# A nanobody against a RidA family protein

The starting design is a 123-residue nanobody (VHH), modeled against a RidA family protein from Pseudomonadota.

Target sequence: MHIERFEVVKRRAEMALHGNTVYIGGQVADDPSGDIQDQTRQILENIDRLLQSVGSDRGQVLSVRILLAHREDYAGLNQVWDQWFPEGRAPTRACSLAELIDPRWRVEMIVVAARPQ

Starting nanobody: QVQLVETGGGLVQAGGSLRLSCAASGSISSIKIMGWFRQAPGKEREFVATIMVGSGTTYYADSVKGRFTISRDNGKNMVYLQMHSLKPEDTAIYYCAALVLQPGRRRGFYFYWGQGTQVTVSS

The predicted pose of the binder on its target:
């Protein structure tokens, strides 16, 4: 199967497509000045737009790894998360505490999704 | 850095046709995907169609498959949405969008949007 890589710099691809599978590099909020709900919303909206641009959508997300900067943000993350996916279509999920590279980032998400052929 | 200008919206009767155009200018060599999204009053902006600049591969929302066609004119940096068999539920502001890959401090993907053009489908 063909692999298509969306590469901005030599260090990494921002997105990779292999057959019916989409890999999205770690997503953080474009504007990290807001609270956890705002940052989570920005990330999920961007993921949805990226997926749609290559023929997928939020209902086809397979797996999300969530890197959370502060334990106290878990509830706020889930407030947005619980409303995001269509009923019965939530992906597999792991949420772990992590020190993120920019201290203003409250959350980062790593996504694998399916798409139709 | 990228400017997108939509034209071609208007009022049309159900079953009719309309063609939207989007002109891209600015740093257009970094555009990897162009497309159309739409937003009806009180609803979230939703995906309609995209075209990959390199391969020409197209993607469509299920609600428009078979009725809408996206195409691109590389020489004029234009993207088109040909709409047929229009329905009242297609009424929305249609936004041209471009996914740009460029160096940035936090990530290498950026979406740029046009101002939108109104499409109204009367019953």

Residues are numbered sequentially along each chain, not by an antibody scheme. All structures and binding effects here are computed, and none has been tested by experiment.

The nanobody sits across a strand and a helix of the target. Its Lys32 and Ile33 in CDR1, Met52 in CDR2, and Leu101 and Phe109 in CDR3 gather around target Phe6. CDR2 and CDR3 also meet the helix around target Arg49 to Val54, and CDR3 extends to target Asp30 and Trp105.

Each step makes one or more mutations in the parent sequence, meaning the best design so far.

## The surface around Phe6 and the helix

What happens when L101P, R107A and F111I are made together? In CDR3, Leu101 rests on target Phe6 and Val8, Arg107 forms a salt bridge with target Asp30 and a hydrogen bond with Asn46, and Phe111 lies against target Arg49.

Computed binding goes down sharply, and the parent sequence stays. The variant has no reliable pose. Proline restricts the backbone and alanine removes a charge, but no single mutation can be blamed.

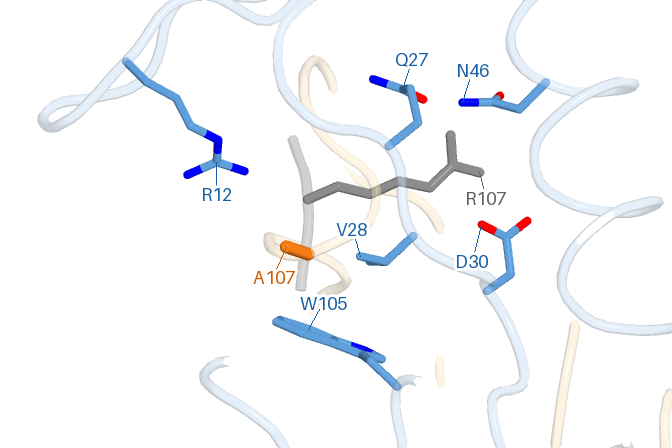
R107A near target Asp30, Asn46 and Trp105, with the old side chain gray, the new one orange and target residues blue. Throughout, dashed lines are the polar contacts of just the one model drawn; the description keeps to bonds found in a majority of the models.

How does the combination Y59F, Q102M and F111E fare? Tyr59 in CDR2 contacts target Val54 and Gly55 and hydrogen-bonds to Arg115. Gln102 in CDR3 only grazes target Val8, while Phe111 covers target Arg49.

It is predicted to impair binding severely and is dropped. No dependable placement emerges. Losing the tyrosine hydroxyl or charging a packing position could each contribute.

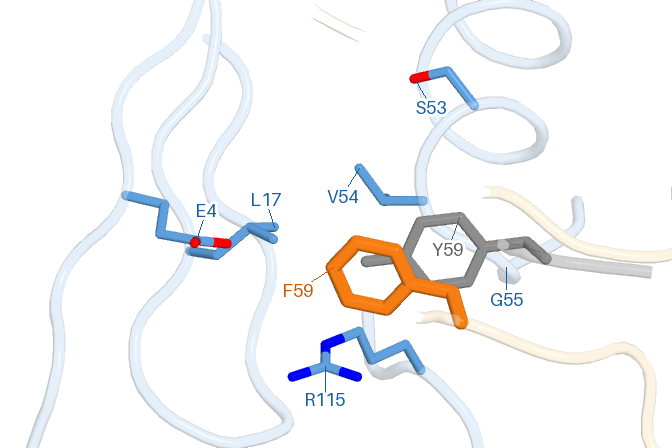
Y59F beside target Val54, Gly55 and Arg115.

What does I33M do in CDR1, where the isoleucine touches both target Phe6 and Ser53?

Predicted binding is greatly reduced, so Ile33 stays. The model cannot place the variant with confidence. Methionine is also hydrophobic, but its long, flexible chain may fit poorly where a compact, branched one spans strand and helix.

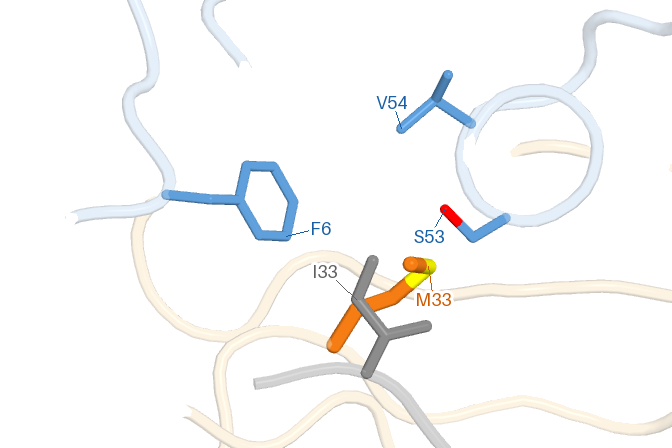
I33M with target Phe6, Ser53 and Val54.

How does L101Y affect the complex, given that this CDR3 leucine leans on target Phe6 and Val8?

It is predicted to destabilize the complex and is not kept. The pose becomes uncertain, so the cause is unclear, though a broad, rigid ring may be hard to accommodate here.

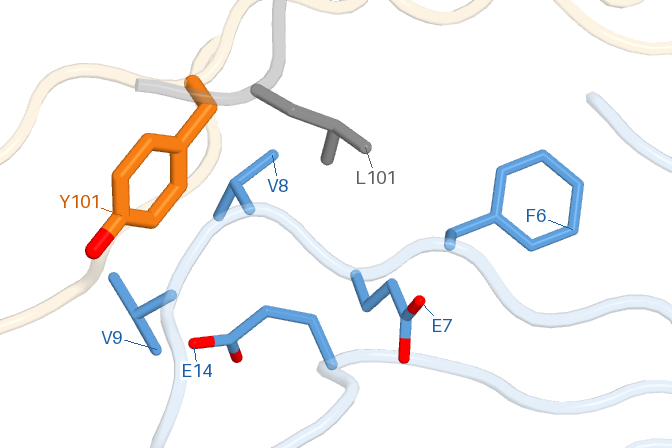
L101Y among target Phe6, Glu7 and Val8.

## CDR3 and its neighbors

What follows from R107P, G108V and F111W, all in CDR3? Arg107 bonds to target Asp30 and Asn46, Gly108 brushes target Val8 and Glu14, and Phe111 rests on target Arg49.

Computed binding goes up, and this variant becomes the parent sequence. Pro107 now meets target Glu14, Val108 lies against Asp30, and Trp111 spreads over Arg49, Gln52 and Ser53, hydrogen-bonding to Gln52. Elsewhere, binder Lys65 bonds to the backbone of target Gln117 and binder Arg106 reaches target Val28, while binder Arg105 comes near the like-charged target Arg104. Proline and valine may stiffen the loop in a useful shape, but this step alone cannot assign credit.

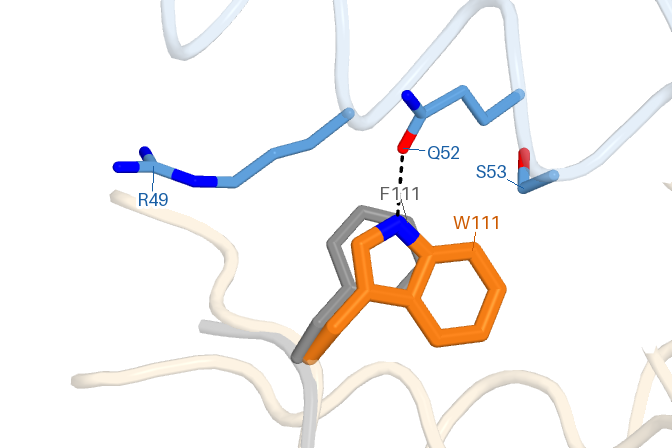
F111W with target Arg49, Gln52 and Ser53, the old binder laid onto the new pose.

What is the effect of W111F, which restores phenylalanine where tryptophan covers target Arg49, Gln52 and Ser53 and hydrogen-bonds to Gln52?

Predicted binding is improved, and the mutation is carried forward. Phe111 touches the same helix residues without the hydrogen bond, so the smaller ring may simply fit more easily. The new parent sequence differs from the start only by R107P and G108V, which places the earlier gain with that pair.

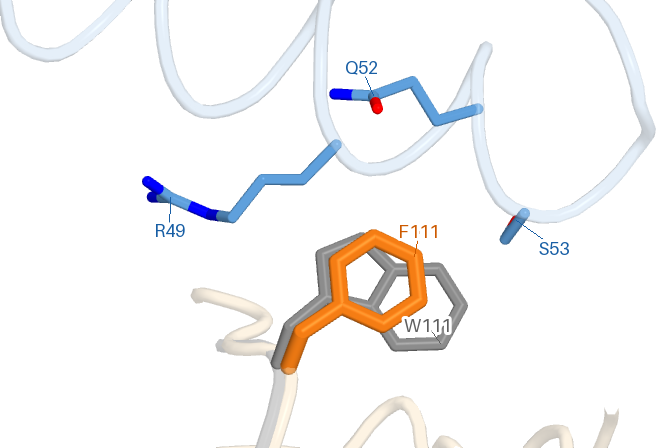
W111F against target Arg49, Gln52 and Ser53.

How do S55G, R105Q and Y110F act together? Ser55 in CDR2 hydrogen-bonds to target Glu4. In CDR3, Arg105 sits near target Arg104, and Tyr110 lies against target Arg49.

They are predicted to destabilize the complex strongly and are discarded. No trustworthy pose remains. Any relief of charge repulsion may be outweighed by losing the serine or tyrosine hydroxyl, but the effects cannot be separated.

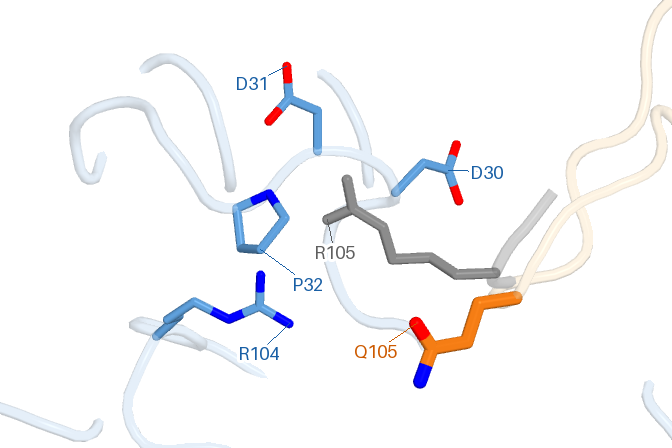
R105Q near target Asp30, Asp31 and Arg104.

What does F109Y change? This CDR3 ring nestles among target Phe6, Glu7, Glu14 and Leu50, with backbone hydrogen bonds to Asn46 and Arg49.

Predicted binding is essentially unchanged, and Phe109 stays. Tyrosine preserves these contacts, suggesting that there is room for a hydroxyl. Binder Arg106 gains a salt bridge to target Glu14 and a hydrogen bond to Gln27, with no clear benefit.

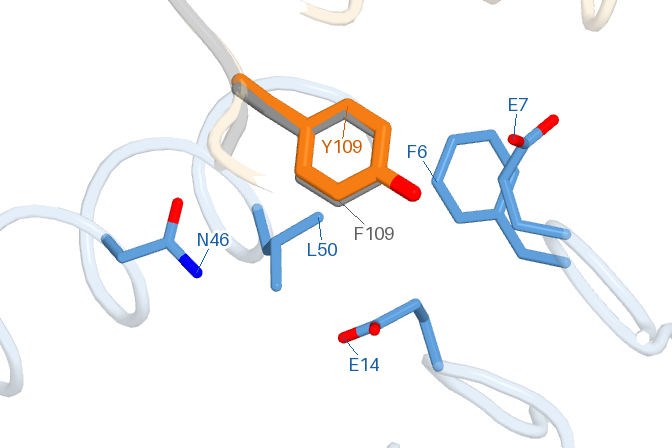
F109Y among target Phe6, Glu7, Glu14 and Leu50.

And what of F109L, which puts an aliphatic side chain in place of the same ring between target Phe6 and Leu50?

Computed binding falls steeply, and the mutation is rejected. Leucine still touches target Phe6, Glu14 and Leu50, but the pose shifts, and its backbone bonds to Glu14 instead of Asn46 and Arg49. Binder Lys32 loses its salt bridge to target Glu7, and new contacts elsewhere do not compensate. A flat aromatic ring probably holds the loop in register.

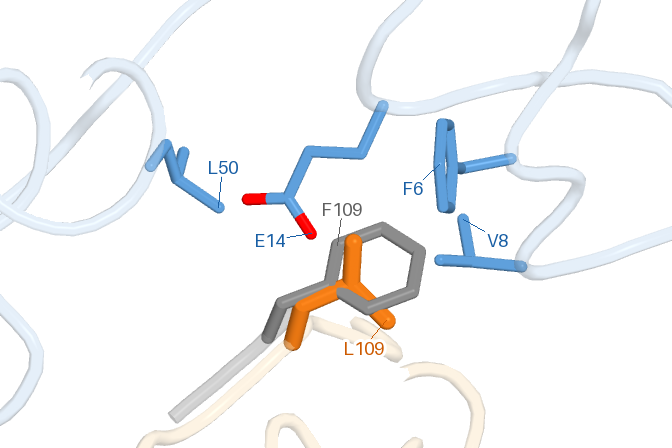
F109L with target Phe6, Val8, Glu14 and Leu50, the old binder laid onto the new pose.

How does L101R fare, now that this CDR3 leucine makes only glancing contact with target Glu7?

It is predicted to improve binding and joins the parent sequence. Arg101 forms a salt bridge with target Glu7. A long, positive side chain probably suits this acidic loop residue, which leucine could not pair with.

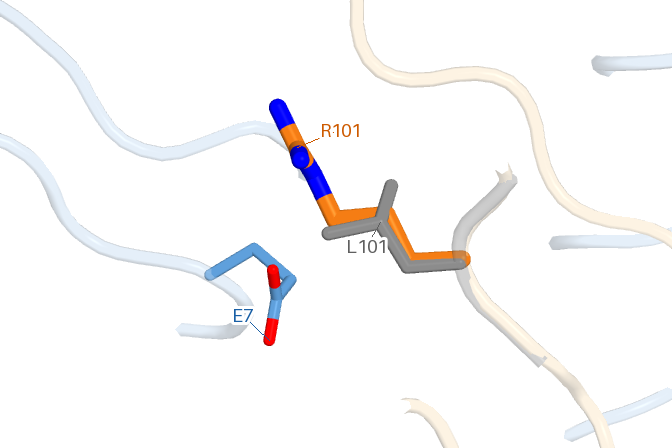
L101R beside target Glu7.

What does V108I do where the CDR3 valine rests against target Asp30?

Computed binding holds about level, so Val108 remains. Isoleucine keeps that contact and also reaches target Asn46. An extra methylene against polar neighbors probably offers little.

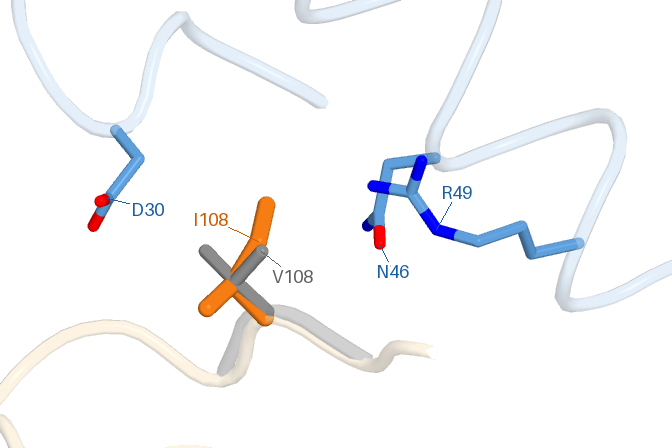
V108I near target Asp30, Asn46 and Arg49.

How does F111L affect binding, with the CDR3 phenylalanine currently covering target Arg49, Gln52 and Ser53?

Predicted binding barely moves, and Phe111 is retained. Leucine touches only target Gln52. Binder Tyr59 trades packing on target Leu17 and Val54 for hydrogen bonds to Asn20 and the Pro116 backbone. Position 111 seems not to require a ring, perhaps because other contacts adjust.

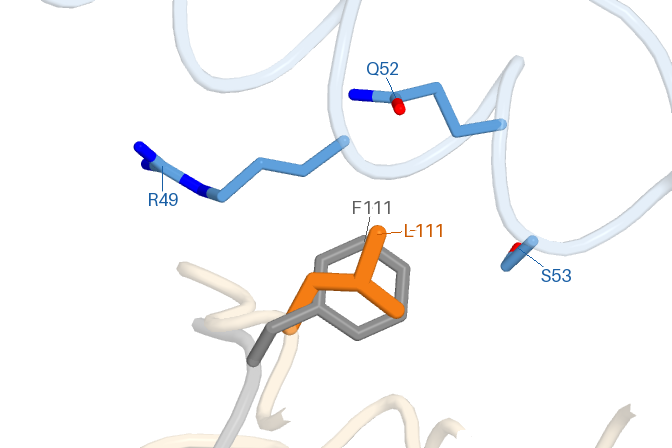
F111L beside target Arg49, Gln52 and Ser53.

## Between strand and helix, and out to the loops

What happens with I33Q, a polar substitution for the CDR1 isoleucine that spans target Phe6 and Ser53?

It is predicted to impair binding heavily, and Ile33 stays. The variant finds no well-defined pose. Like methionine, glutamine is longer and lacks a branch next to the backbone, and its amide may also be costly to bury.

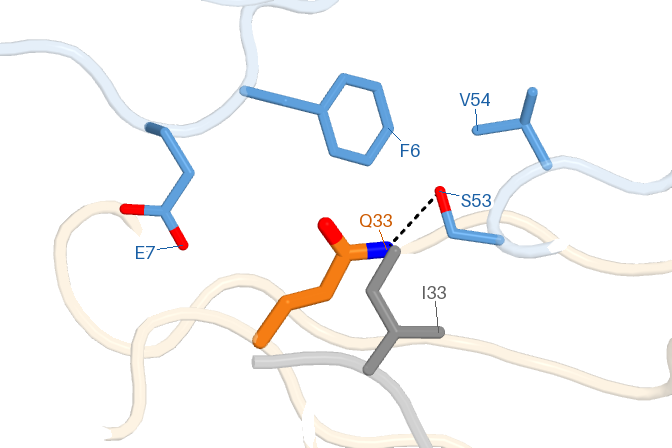
I33Q with target Phe6, Ser53 and Val54.

What comes of L99I, swapping isomers at the base of CDR3, where leucine contacts target Arg49 and Ser53?

Computed binding drops sharply, so Leu99 is kept. There is no reliable pose to explain why. Moving the branch closer to the backbone may crowd the helix or disturb the loop's base.

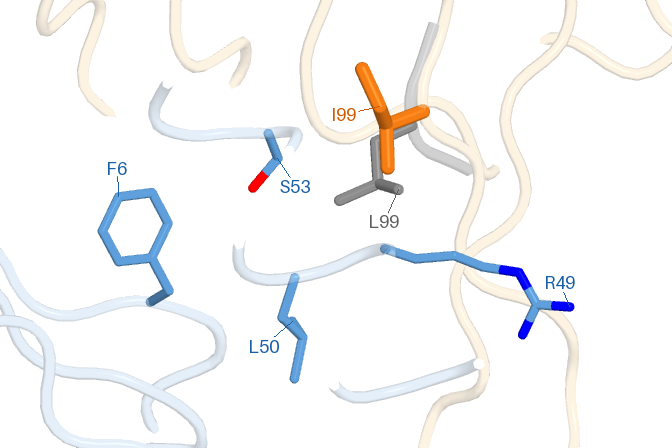
L99I near target Arg49, Leu50 and Ser53.

How does the set S55D, L99M and R106Y fare? Ser55 hydrogen-bonds to target Glu4, and Leu99 contacts target Arg49 and Ser53. Arg106 in CDR3 forms a salt bridge with target Asp30 and bonds to the Ala29 backbone.

Predicted binding is much reduced, and the set is dropped. Asp55 makes no stable contact, Met99 touches target Phe6 and Ser53, and Tyr106 lies on target Trp105. Binder Met52 and Thr57 lose hold of target Glu4, which Tyr59 picks up. Repulsion from Glu4 and the lost salt bridge are plausible causes, though neither is isolated.

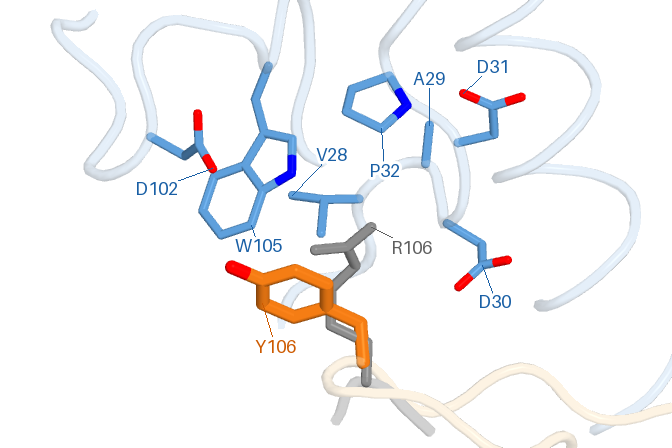
R106Y near target Ala29, Asp30 and Trp105.

What is the result of Y59S, P107T and F109Q? Tyr59 lies against target Leu17, Val54 and Arg115, Pro107 meets target Glu14, and Phe109 sits among target Phe6, Glu7, Glu14 and Leu50.

The trio is predicted to destabilize the complex greatly and is not adopted. Its pose is uncertain. Losing the ring at 109 would fit the leucine result, but the other mutations may matter too.

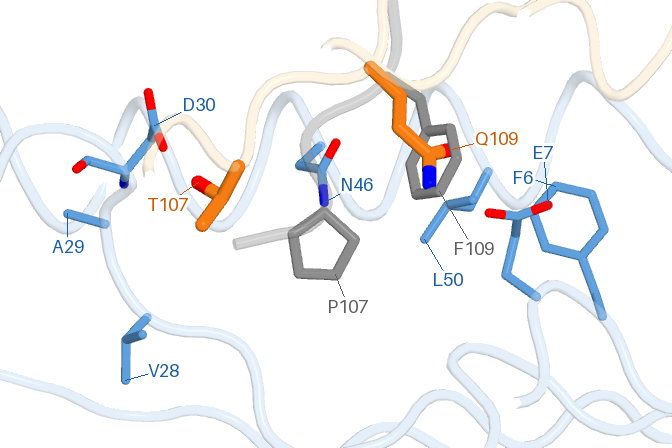
F109Q and P107T near target Phe6, Asp30 and Leu50, the variant laid onto the earlier design's pose.

How does F109Y behave with Arg101 present? The phenylalanine still contacts target Phe6, Glu7, Glu14 and Leu50.

Computed binding is again about the same, and Phe109 stays. Tyrosine keeps the packing and backbone bonds and adds a hydrogen bond to target Glu7. That bond may do little more than replace one with water.

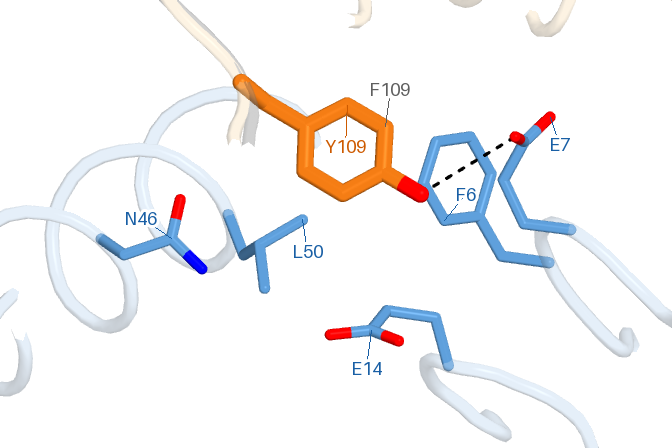
F109Y with target Phe6, Glu7, Glu14 and Leu50.

What does I33V do, shortening the CDR1 side chain that touches target Phe6 and Ser53?

Predicted binding is effectively unchanged, and Ile33 remains. Valine holds both contacts, although binder Leu99 loses touch with target Ser53. Set beside methionine and glutamine, this suggests that a compact, beta-branched shape is what matters.

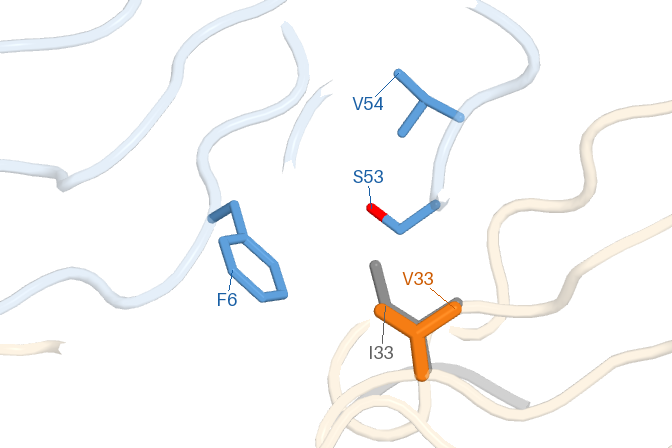
I33V against target Phe6, Ser53 and Val54.

What is the effect of M52F in CDR2, where methionine lies on target Glu4 and Phe6?

Computed binding shows no clear change, so Met52 stays. The ring keeps those contacts and extends to target Leu17 and Val54. The contacts do not explain why the wider coverage brings no gain.

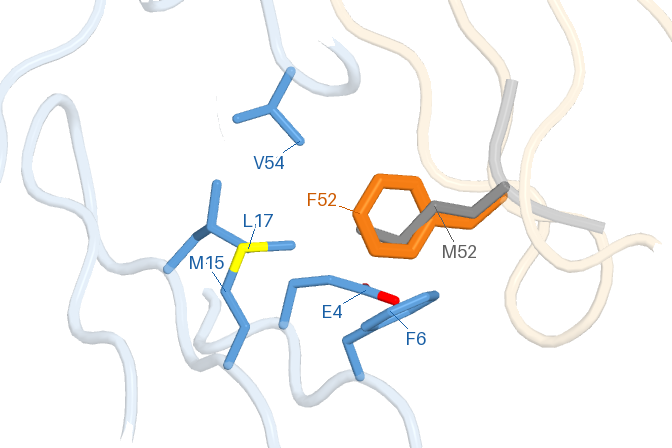
M52F among target Glu4, Phe6, Leu17 and Val54.

## The interface as a whole

The best design carries L101R, R107P and G108V. It has a confidently modeled interface, and its predicted binding is far better than that of the start.

Final nanobody: QVQLVETGGGLVQAGGSLRLSCAASGSISSIKIMGWFRQAPGKEREFVATIMVGSGTTYYADSVKGRFTISRDNGKNMVYLQMHSLKPEDTAIYYCAALVRQPGRRPVFYFYWGQGTQVTVSS

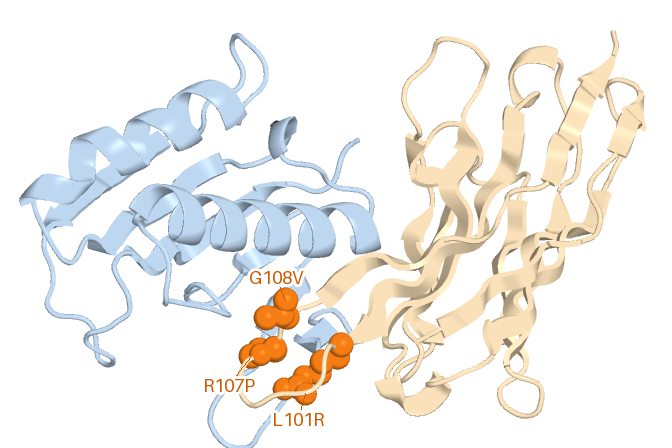
The final complex, with the target pale blue, the binder pale orange and side chains that differ from the start as orange spheres.

The predictions favor a closely fitted nonpolar center over target Phe6 and the neighboring helix. They call for an aromatic ring at binder position 109, either phenylalanine or tyrosine, a beta-branched isoleucine or valine at 33, and leucine at 99. Position 52 accepts methionine or phenylalanine, and 111 accepts phenylalanine or leucine, with phenylalanine preferred to tryptophan.

Around that center, they favor arginine at 101, which joins Lys32 in pairing with target Glu7, and proline at 107 together with valine or isoleucine at 108. Ser55 at target Glu4, Tyr59 near Leu17 and Arg115, and Arg106 at Asp30 look worth preserving, though they were changed only in combinations.

The models argue against long, flexible side chains at 33, isoleucine at 99, tyrosine at 101 and loss of the ring at 109. Extra contacts or hydrogen bonds alone often leave predicted binding where it was, so shape and well-placed charge are the better guides.